The target is an HTH gntR-type domain-containing protein from Micromonosporaceae.

Target sequence: MLDHQSGVPAWRQVADHLRGRIAAGDWPAGALISPTLRLMDEYGVGAATVRRAVRALQADGLVDYQHGIGIRVREPGTLRQVPVPRGCRTRARMPTAEERAEFGLADGVPVLVVMAGDLVKGVYPSDQVELVSR

Starting minibinder: MLEELLKEALEYAVDEIIEYNYFEADDLSVLVAVARKNGKYVPAVLFEMDGQIEINIVEGDYTLEEARQLAEKIFRKATEDYNN

Folding the sequences together gives this model.
């Protein structure tokens, strides 16, 4: 039951509750969490609220979407999949000191850079991310 | 455009789409249908979130009217954050 009097947004309460369920082992690593329709019913909220909660869990590195299947608890040691837009180039380079610290990179681990022309679209740690074509 | 993509995705998952409702807002696209699958009437729900499509078939033994009522409830609940 969500606390509508707390001043805490519904999506945040849902996200916190889901974090707790994952931590308790309700869904082990690699398992699908409840689908969006079921979470809407369980928490008495609409789709936008569930979506926002799941995005917070994704941002925390706890879950990933699997196309056409659902939302999966992240397995330790698996690479985060990052889609590369059509027409973008990718390259590797050694990280700056700031990037190394930010991503926790060991010596000799490069970053992956996604480019649209000369514009940098993203920089990703190569030992934590897998670039996938879309 | 996204409406057609969701409809096409559902067409691959069911035998026939009988009817559907579609809603789109800034960060939410949802299609809720009454469909026929394996000789049964079922509600089907598709969500699009950040380029990801999630398909939920509500399995069960429904009459056409039961599937319609359930699909209507689902659609209202899914879009309630935008109701005025």
């Amino acid at each position: 039951m969500l606390d509508h009097q707390s001043g805490v947004p519904a999506w945040r309460q849902v996200a916190d509750h889901l974090r707790g369920r994952i931590a308790a082992g309700d869904w082990p690593a690699g398992a699908l969490i409840s689908p969006t329709l079921r979470l809407m019913d369980e928490y008495g909220v609409g789709a936008a609220t569930v979506r926002r909660a799941v995005r917070a869990l994704q941002a925390d590195g706890l879950v990933d979407y699997q196309h056409g299947i659902g939302i999966r608890v992240r397995e330790p040691g698996t690479l985060r999949q990052v889609p590369v837009p059509r027409g973008c180039r990718t390259r590797a380079r050694m990280p700056t000191a700031e990037e190394r610290a930010e991503f926790g990179l060991a010596d000799g681990v490069p970053v992956l850079v996604v480019m649209a022309g000369d514009l940098v679209k993203g920089v990703y740690p190569s030992d934590q991310v897998e670039l996938v074509s879309r | 455009m996204l409406e057609e993509l969701l409809k096409e995705a559902l067409e691959y998952a069911v035998d026939e789409i009988i009817e559907y409702n579609y809603f789109e807002a800034d960060d939410l696209s949802v299609l809720v249908a009454v469909a026929r699958k394996n000789g049964k009437y079922v509600p089907a729900v598709l969500f699009e979130m950040d380029g990801q499509i999630e398909i939920n078939i509500v399995e069960g033994d429904y009459t056409l009217e039961e599937a319609r009522q359930l699909a209507e409830k689902i659609f209202r609940k899914a879009t309630e954050d935008y109701n005025n």

All structures and binding outcomes here come from a model's calculations rather than from measurements.

Problem: Binder Glu54, on strand 4, hydrogen-bonds to the side chain and backbone of target Thr36. What follows from changing glutamate 54 to alanine?

Solution: The mutant is a far poorer predicted binder, with no reliable placement on the target. Alanine's methyl group cannot make those bonds, which probably anchor the strand.

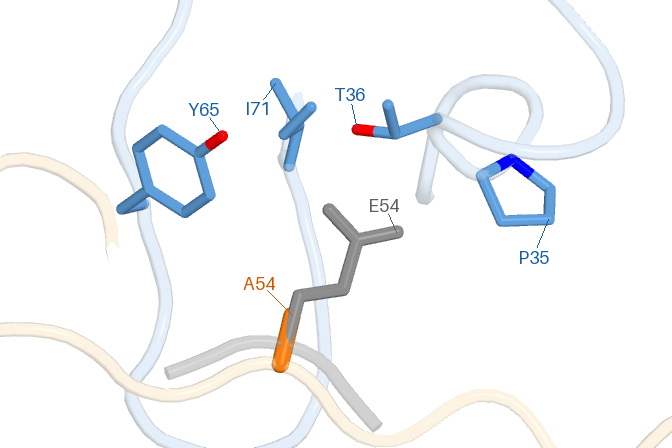
Glutamate 54 to alanine, overlaid on the earlier pose near target Thr36, with the old side chain gray, the new one orange and target residues blue. These views use one predicted model apiece and draw its polar contacts as dashes; the text goes by what most predictions agree on, which may be fewer bonds.

Problem: On the same strand, Asn56 rests against target Leu37. How does asparagine 56 to lysine fare?

Solution: It is expected to reduce affinity, and the model cannot settle on a complex. A long, charged side chain may sit badly beside the hydrophobic leucine.

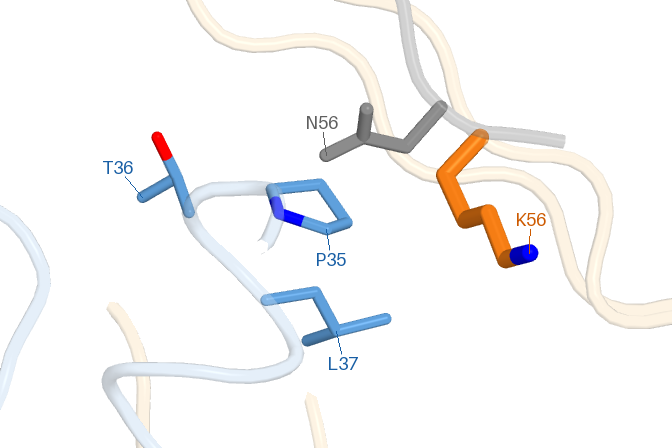
Asparagine 56 to lysine, beside target Pro35, Thr36 and Leu37.

Problem: Binder loop residue Asp50 forms a salt bridge with target Arg55, while Asp81, on helix 2, touches target Ala48 and hydrogen-bonds to Thr49. What about aspartate 50 to serine with aspartate 81 to asparagine?

Solution: The score is about level, so the starting design remains the current lead. Ser50 hydrogen-bonds to Arg55, Asn81 only grazes Thr49, and binder Leu28 gains contact with Ala48. These shifts may offset one another.

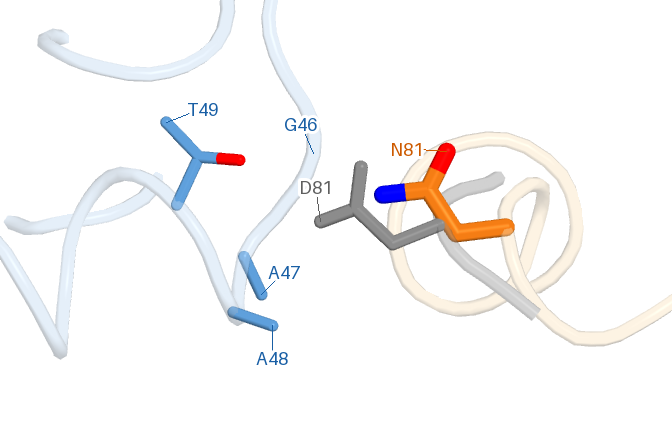
Aspartate 81 to asparagine, with target Gly46 through Thr49.

Problem: Binder Pro43, on strand 3, has no lasting target contact, while Glu80, on helix 2, touches target Gly46 and bonds to its backbone. What comes of proline 43 to valine with glutamate 80 to serine?

Solution: This is a better predicted binder and becomes the current lead, carrying both substitutions forward. Val43 stays clear of the target and Ser80 merely brushes it, but binder Asp81 now meets Gly46 and Leu28 meets target Ala48. Valine may suit the strand better, or serine may let the helix settle; neither is tested alone.

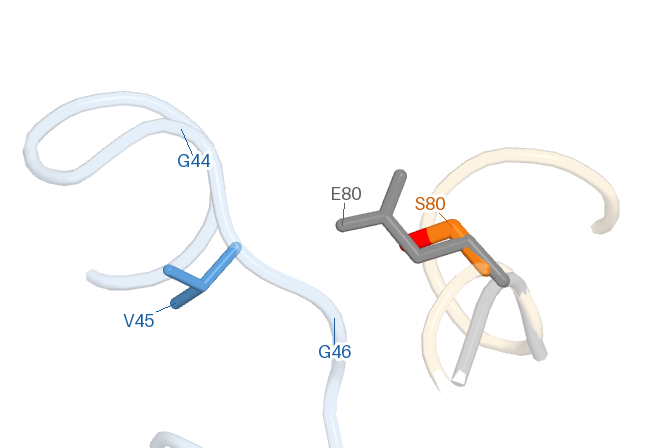
Glutamate 80 to serine, near target Gly44, Val45 and Gly46.

Problem: Binder Phe47, on strand 3, lies against target Thr36, Met40, Ala47 and Arg51, and Asn56 against target Leu37. What is the effect of phenylalanine 47 to tyrosine plus asparagine 56 to leucine?

Solution: The pair is inferior by the score. Tyr47 loses Arg51, while Leu56 keeps Leu37 and adds target Pro35. Either an awkwardly buried hydroxyl or the loss of asparagine's amide could be responsible.

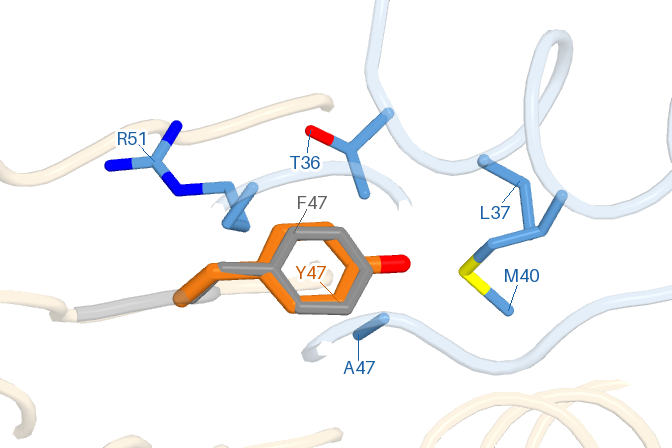
Phenylalanine 47 to tyrosine, among target Thr36, Leu37, Met40, Ala47 and Arg51.

Problem: In the current lead, Asp81 touches target Gly46 and Ala48 and hydrogen-bonds to the backbone of Ala47 through Thr49 and to the Thr49 side chain. What does aspartate 81 to serine do?

Solution: Affinity is expected to fall. Ser81 keeps no consistent contact, although binder Glu48 gains a salt bridge to target Arg51. A carboxylate is well suited to the exposed backbone NH groups at the start of a target helix, and serine is probably too short to replace it.

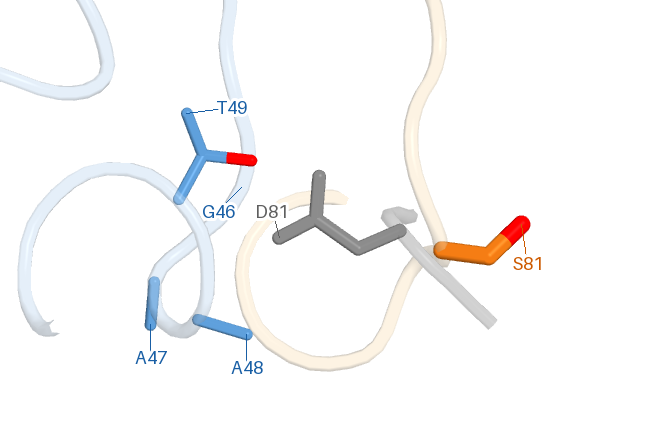
Aspartate 81 to serine, facing target Gly46 through Thr49.

Problem: Binder Asp50 pairs with target Arg55, and Glu54 now contacts target Pro35, bonds to Thr36 and forms a salt bridge with Arg51. How does aspartate 50 to threonine with glutamate 54 to leucine compare?

Solution: It is far inferior by the score and yields no dependable complex. Both salt bridges become impossible. Given the alanine result, losing Glu54 is the likelier cause, though threonine may contribute.

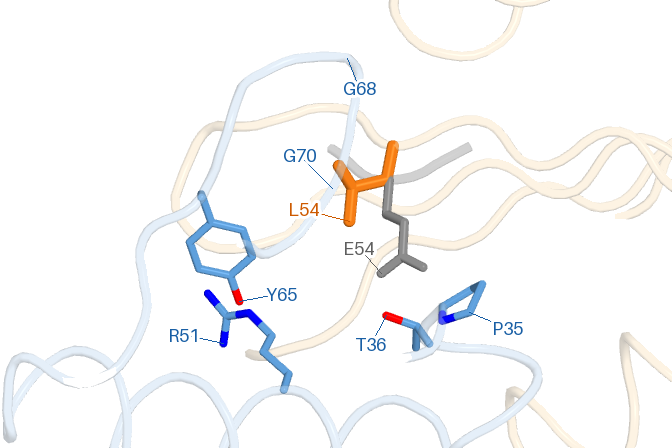
Glutamate 54 to leucine, near target Pro35, Thr36, Arg51 and Tyr65.

Problem: Binder Leu28, on strand 2, covers target Ala47 and Ala48, while Glu54 engages Pro35, Thr36 and Arg51. What happens with leucine 28 to isoleucine and glutamate 54 to tyrosine?

Solution: Predicted binding is much poorer, and the binder's position is uncertain. Tyrosine can hydrogen-bond but is bulky and uncharged, so it probably cannot stand in for glutamate. Isoleucine's share cannot be separated out.

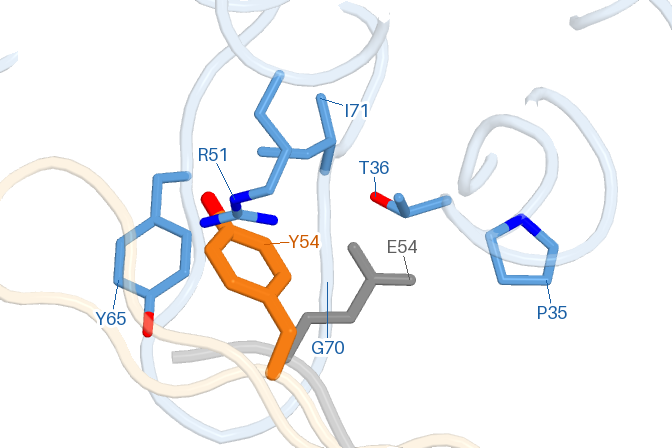
Glutamate 54 to tyrosine, overlaid on the earlier pose near target Thr36, Arg51 and Tyr65.

Problem: Binder Ile53, on strand 4, makes a backbone hydrogen bond to target Tyr65. What results from isoleucine 53 to valine?

Solution: The mutant is a poorer predicted binder. Val53 bonds to target His67 and Gly68 instead, and binder Asp27 loses its salt bridge with target Arg52. The smaller side chain may shift how the sheet sits on the target.

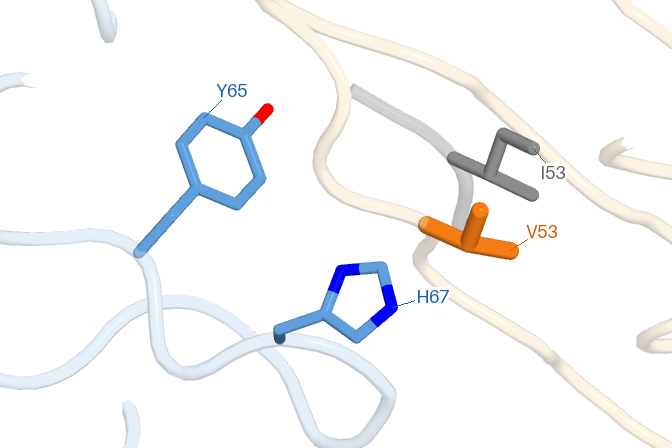
Isoleucine 53 to valine, beside target Tyr65 and His67.

Problem: Binder Phe47 contacts target Thr36, Met40, Ala47 and Arg51. How does phenylalanine 47 to tryptophan perform?

Solution: It is expected to reduce affinity sharply. Trp47 keeps the first three contacts but loses Arg51, and the binder's Asp27 salt bridge and Leu28 contact with target Ala48 disappear. The larger ring seems to nudge the binder out of position.

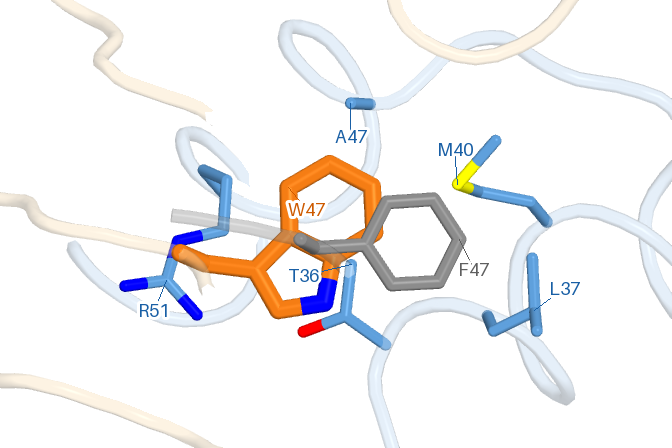
Phenylalanine 47 to tryptophan, among target Thr36, Leu37, Met40, Ala47 and Arg51.

Problem: On binder helix 2, Lys77 leans on target Met40 and Asp81 engages target Gly46 through Thr49. What of lysine 77 to valine with aspartate 81 to leucine?

Solution: The score ranks it far inferior, and no trustworthy complex emerges. Leucine cannot supply aspartate's side-chain hydrogen bonds, and valine may be too short for Met40; either could matter.

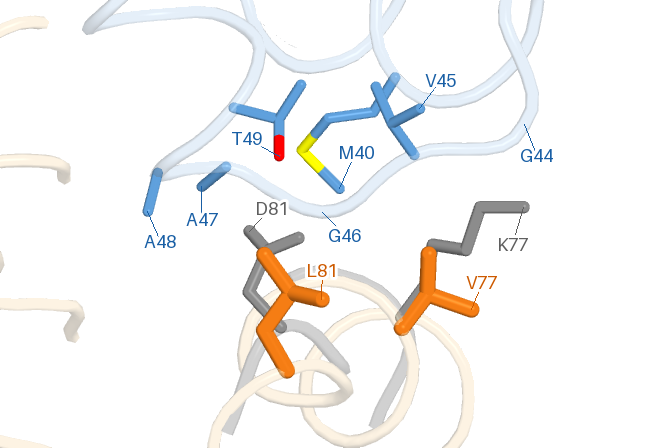
Lysine 77 to valine and aspartate 81 to leucine, overlaid on the earlier pose near target Met40 and Gly44 through Thr49.

Problem: Binder Val45, on strand 3, grazes target Leu37, and Asp81 bonds to target Ala47 through Thr49. What follows from valine 45 to glutamine with aspartate 81 to glutamine?

Solution: This is a much poorer predicted binder, with no convincing docked arrangement. Gln81 may be too long for the backbone site, and Gln45 may disturb hydrophobic packing.

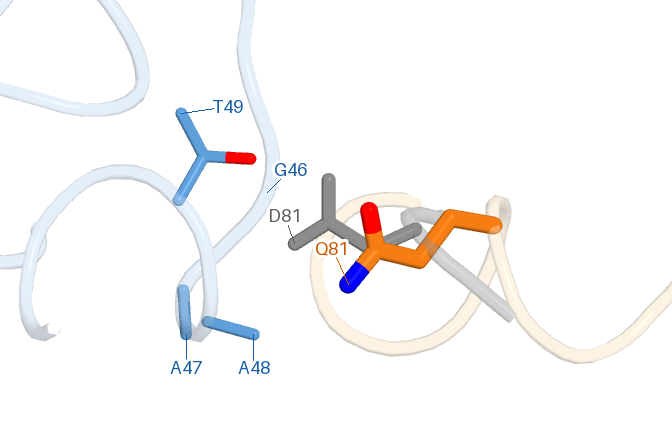
Aspartate 81 to glutamine, overlaid on the earlier pose beside target Gly46 through Thr49.

Problem: With binder Lys77 on target Met40 and Asp81 at target Gly46 through Thr49, how does lysine 77 to arginine plus aspartate 81 to serine fare?

Solution: The combination is expected to reduce affinity. Arg77 reaches target Gly44 and Val45 as well as Met40, but Ser81 only skims Ala48 and Thr49. Serine alone was also inferior, so the added packing apparently does not replace aspartate's bonds.

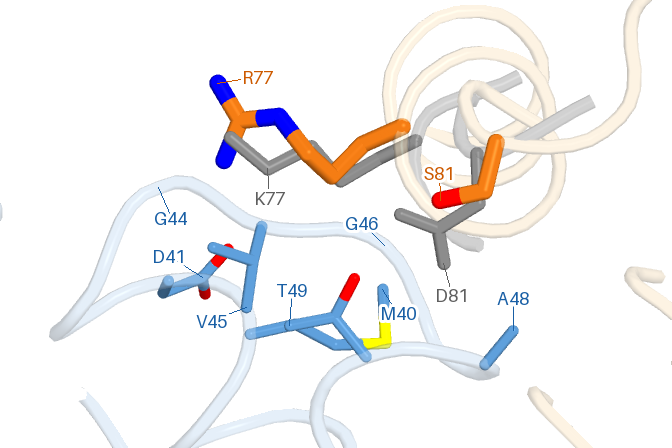
Lysine 77 to arginine and aspartate 81 to serine, near target Met40, Gly44, Val45, Ala48 and Thr49.

Problem: The ring of binder Phe47 sits against target Thr36, Met40, Ala47 and Arg51. What does phenylalanine 47 to glutamine bring?

Solution: It is far inferior by the score, and the model finds no firm placement. A flexible, neutral amide probably covers this largely nonpolar patch poorly.

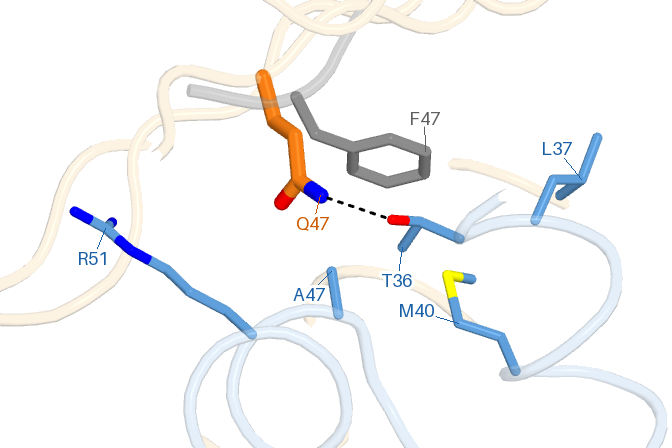
Phenylalanine 47 to glutamine, near target Thr36, Leu37, Met40, Ala47 and Arg51.

Problem: Binder Phe47 occupies that same patch, and Lys77 shares target Met40 with it. What about phenylalanine 47 to aspartate with lysine 77 to phenylalanine?

Solution: The mutant is a poorer predicted binder. Asp47 forms a salt bridge with target Arg51 but leaves Thr36, Met40 and Ala47, while Phe77 covers target Met40, Gly44 and Val45. These gains may partly compensate, which could explain a smaller drop than with glutamine.

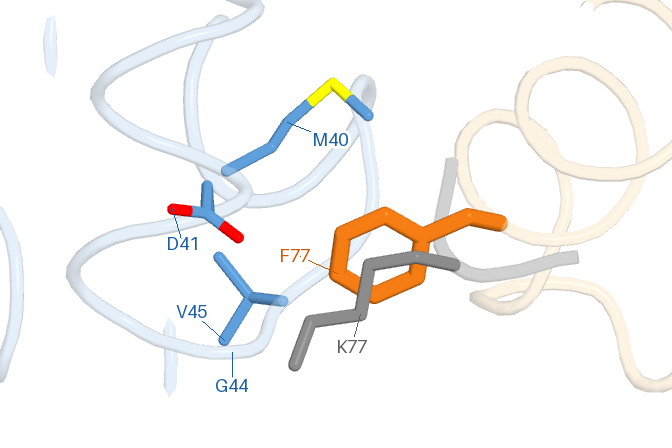
Lysine 77 to phenylalanine, beside target Met40, Asp41, Gly44 and Val45.

Problem: Binder Leu10, on helix 1, makes no regular contact with the target. What comes of leucine 10 to glutamine?

Solution: It is expected to enhance affinity greatly, and this mutant becomes the current lead. Gln10 also stays off the target, but binder Val45 and Phe47 now pack against target Leu37, and Asn56 bonds to its backbone. The effect is presumably indirect, perhaps through how helix 1 sits in the fold; the contacts do not show how it arises.

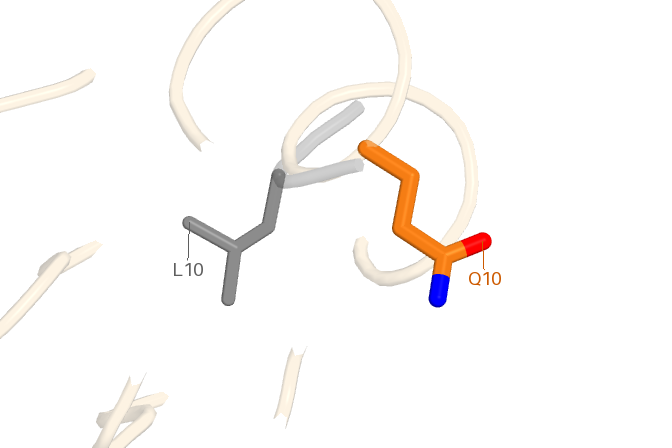
Leucine 10 to glutamine, with no target residue close enough to draw.

Problem: In the current lead, Lys77 lies along target Met40, Gly44 and Val45. How does lysine 77 to leucine compare?

Solution: Predicted affinity is essentially unchanged, and lysine stays. Leu77 touches only Met40, while binder Ile74 gains target Leu37 and Ser80 bonds to the target Gly46 backbone. Packing on Met40 appears to matter more here than charge.

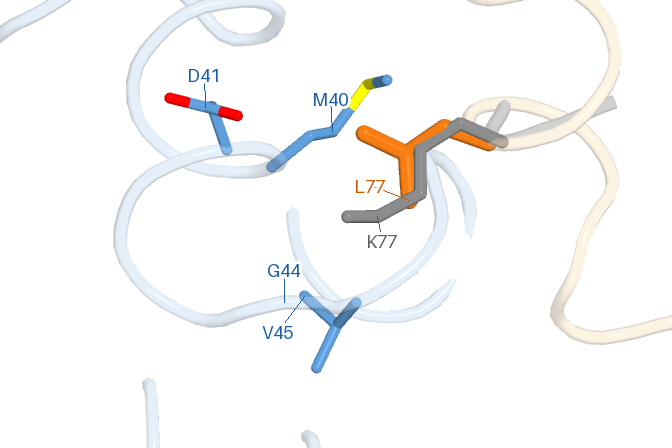
Lysine 77 to leucine, beside target Met40, Asp41, Gly44 and Val45.

Problem: Binder Met49, on strand 3, rests on target Arg51. What is the effect of methionine 49 to valine?

Solution: The substitution is inferior by the score. Val49 still touches Arg51, but binder Asp27 loses its salt bridge to target Arg52. Methionine's longer, flexible chain may fit the arginine better and help seat nearby residues.

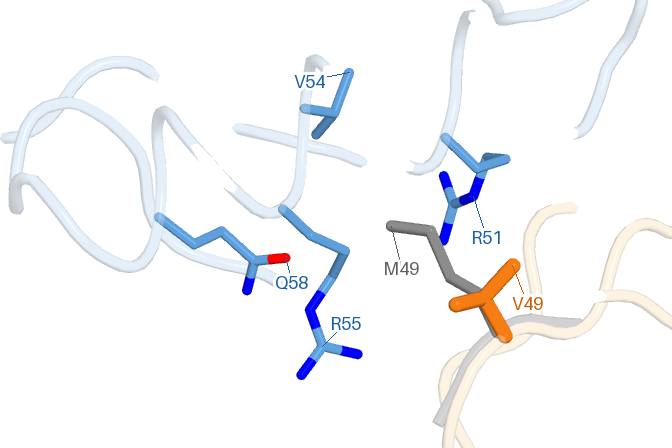
Methionine 49 to valine, near target Arg51, Val54, Arg55 and Gln58.

The best design overall combines proline 43 to valine, glutamate 80 to serine and leucine 10 to glutamine. It is a far better predicted binder than the start, with a confidently modelled interface.

Final minibinder: MLEELLKEAQEYAVDEIIEYNYFEADDLSVLVAVARKNGKYVVAVLFEMDGQIEINIVEGDYTLEEARQLAEKIFRKATSDYNN

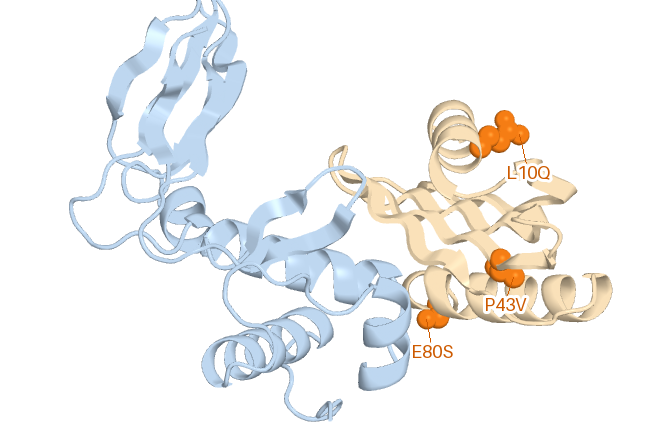
The final complex, with the target pale blue, the binder pale orange and side chains that differ from the start as orange spheres.

The predictions favor a hydrophobic center held between polar anchors. Binder Phe47 covers target Thr36, Leu37, Met40 and Ala47, and every mutant with a larger or polar residue there is inferior. Glutamate at binder position 54 supplies hydrogen bonds to target Thr36, and aspartate at 81 suits the target backbone from Gly46 to Thr49. Asparagine at 81, tested only alongside serine 50, holds level.

Around these, the model prefers Ile53 near target Tyr65, Asn56 at target Leu37 and Met49 on target Arg51. Binder Asp27 and Asp50 pair with target Arg52 and Arg55, although the latter salt bridge appears dispensable. Position 77 accepts lysine or leucine against target Met40, and the favored design has Gln10, Val43 and Ser80, which make little or no direct contact.

The predictions argue against removing the carboxylate at 54, placing serine or bulkier residues at 81, putting lysine at 56, or shortening the side chains at 49 and 53.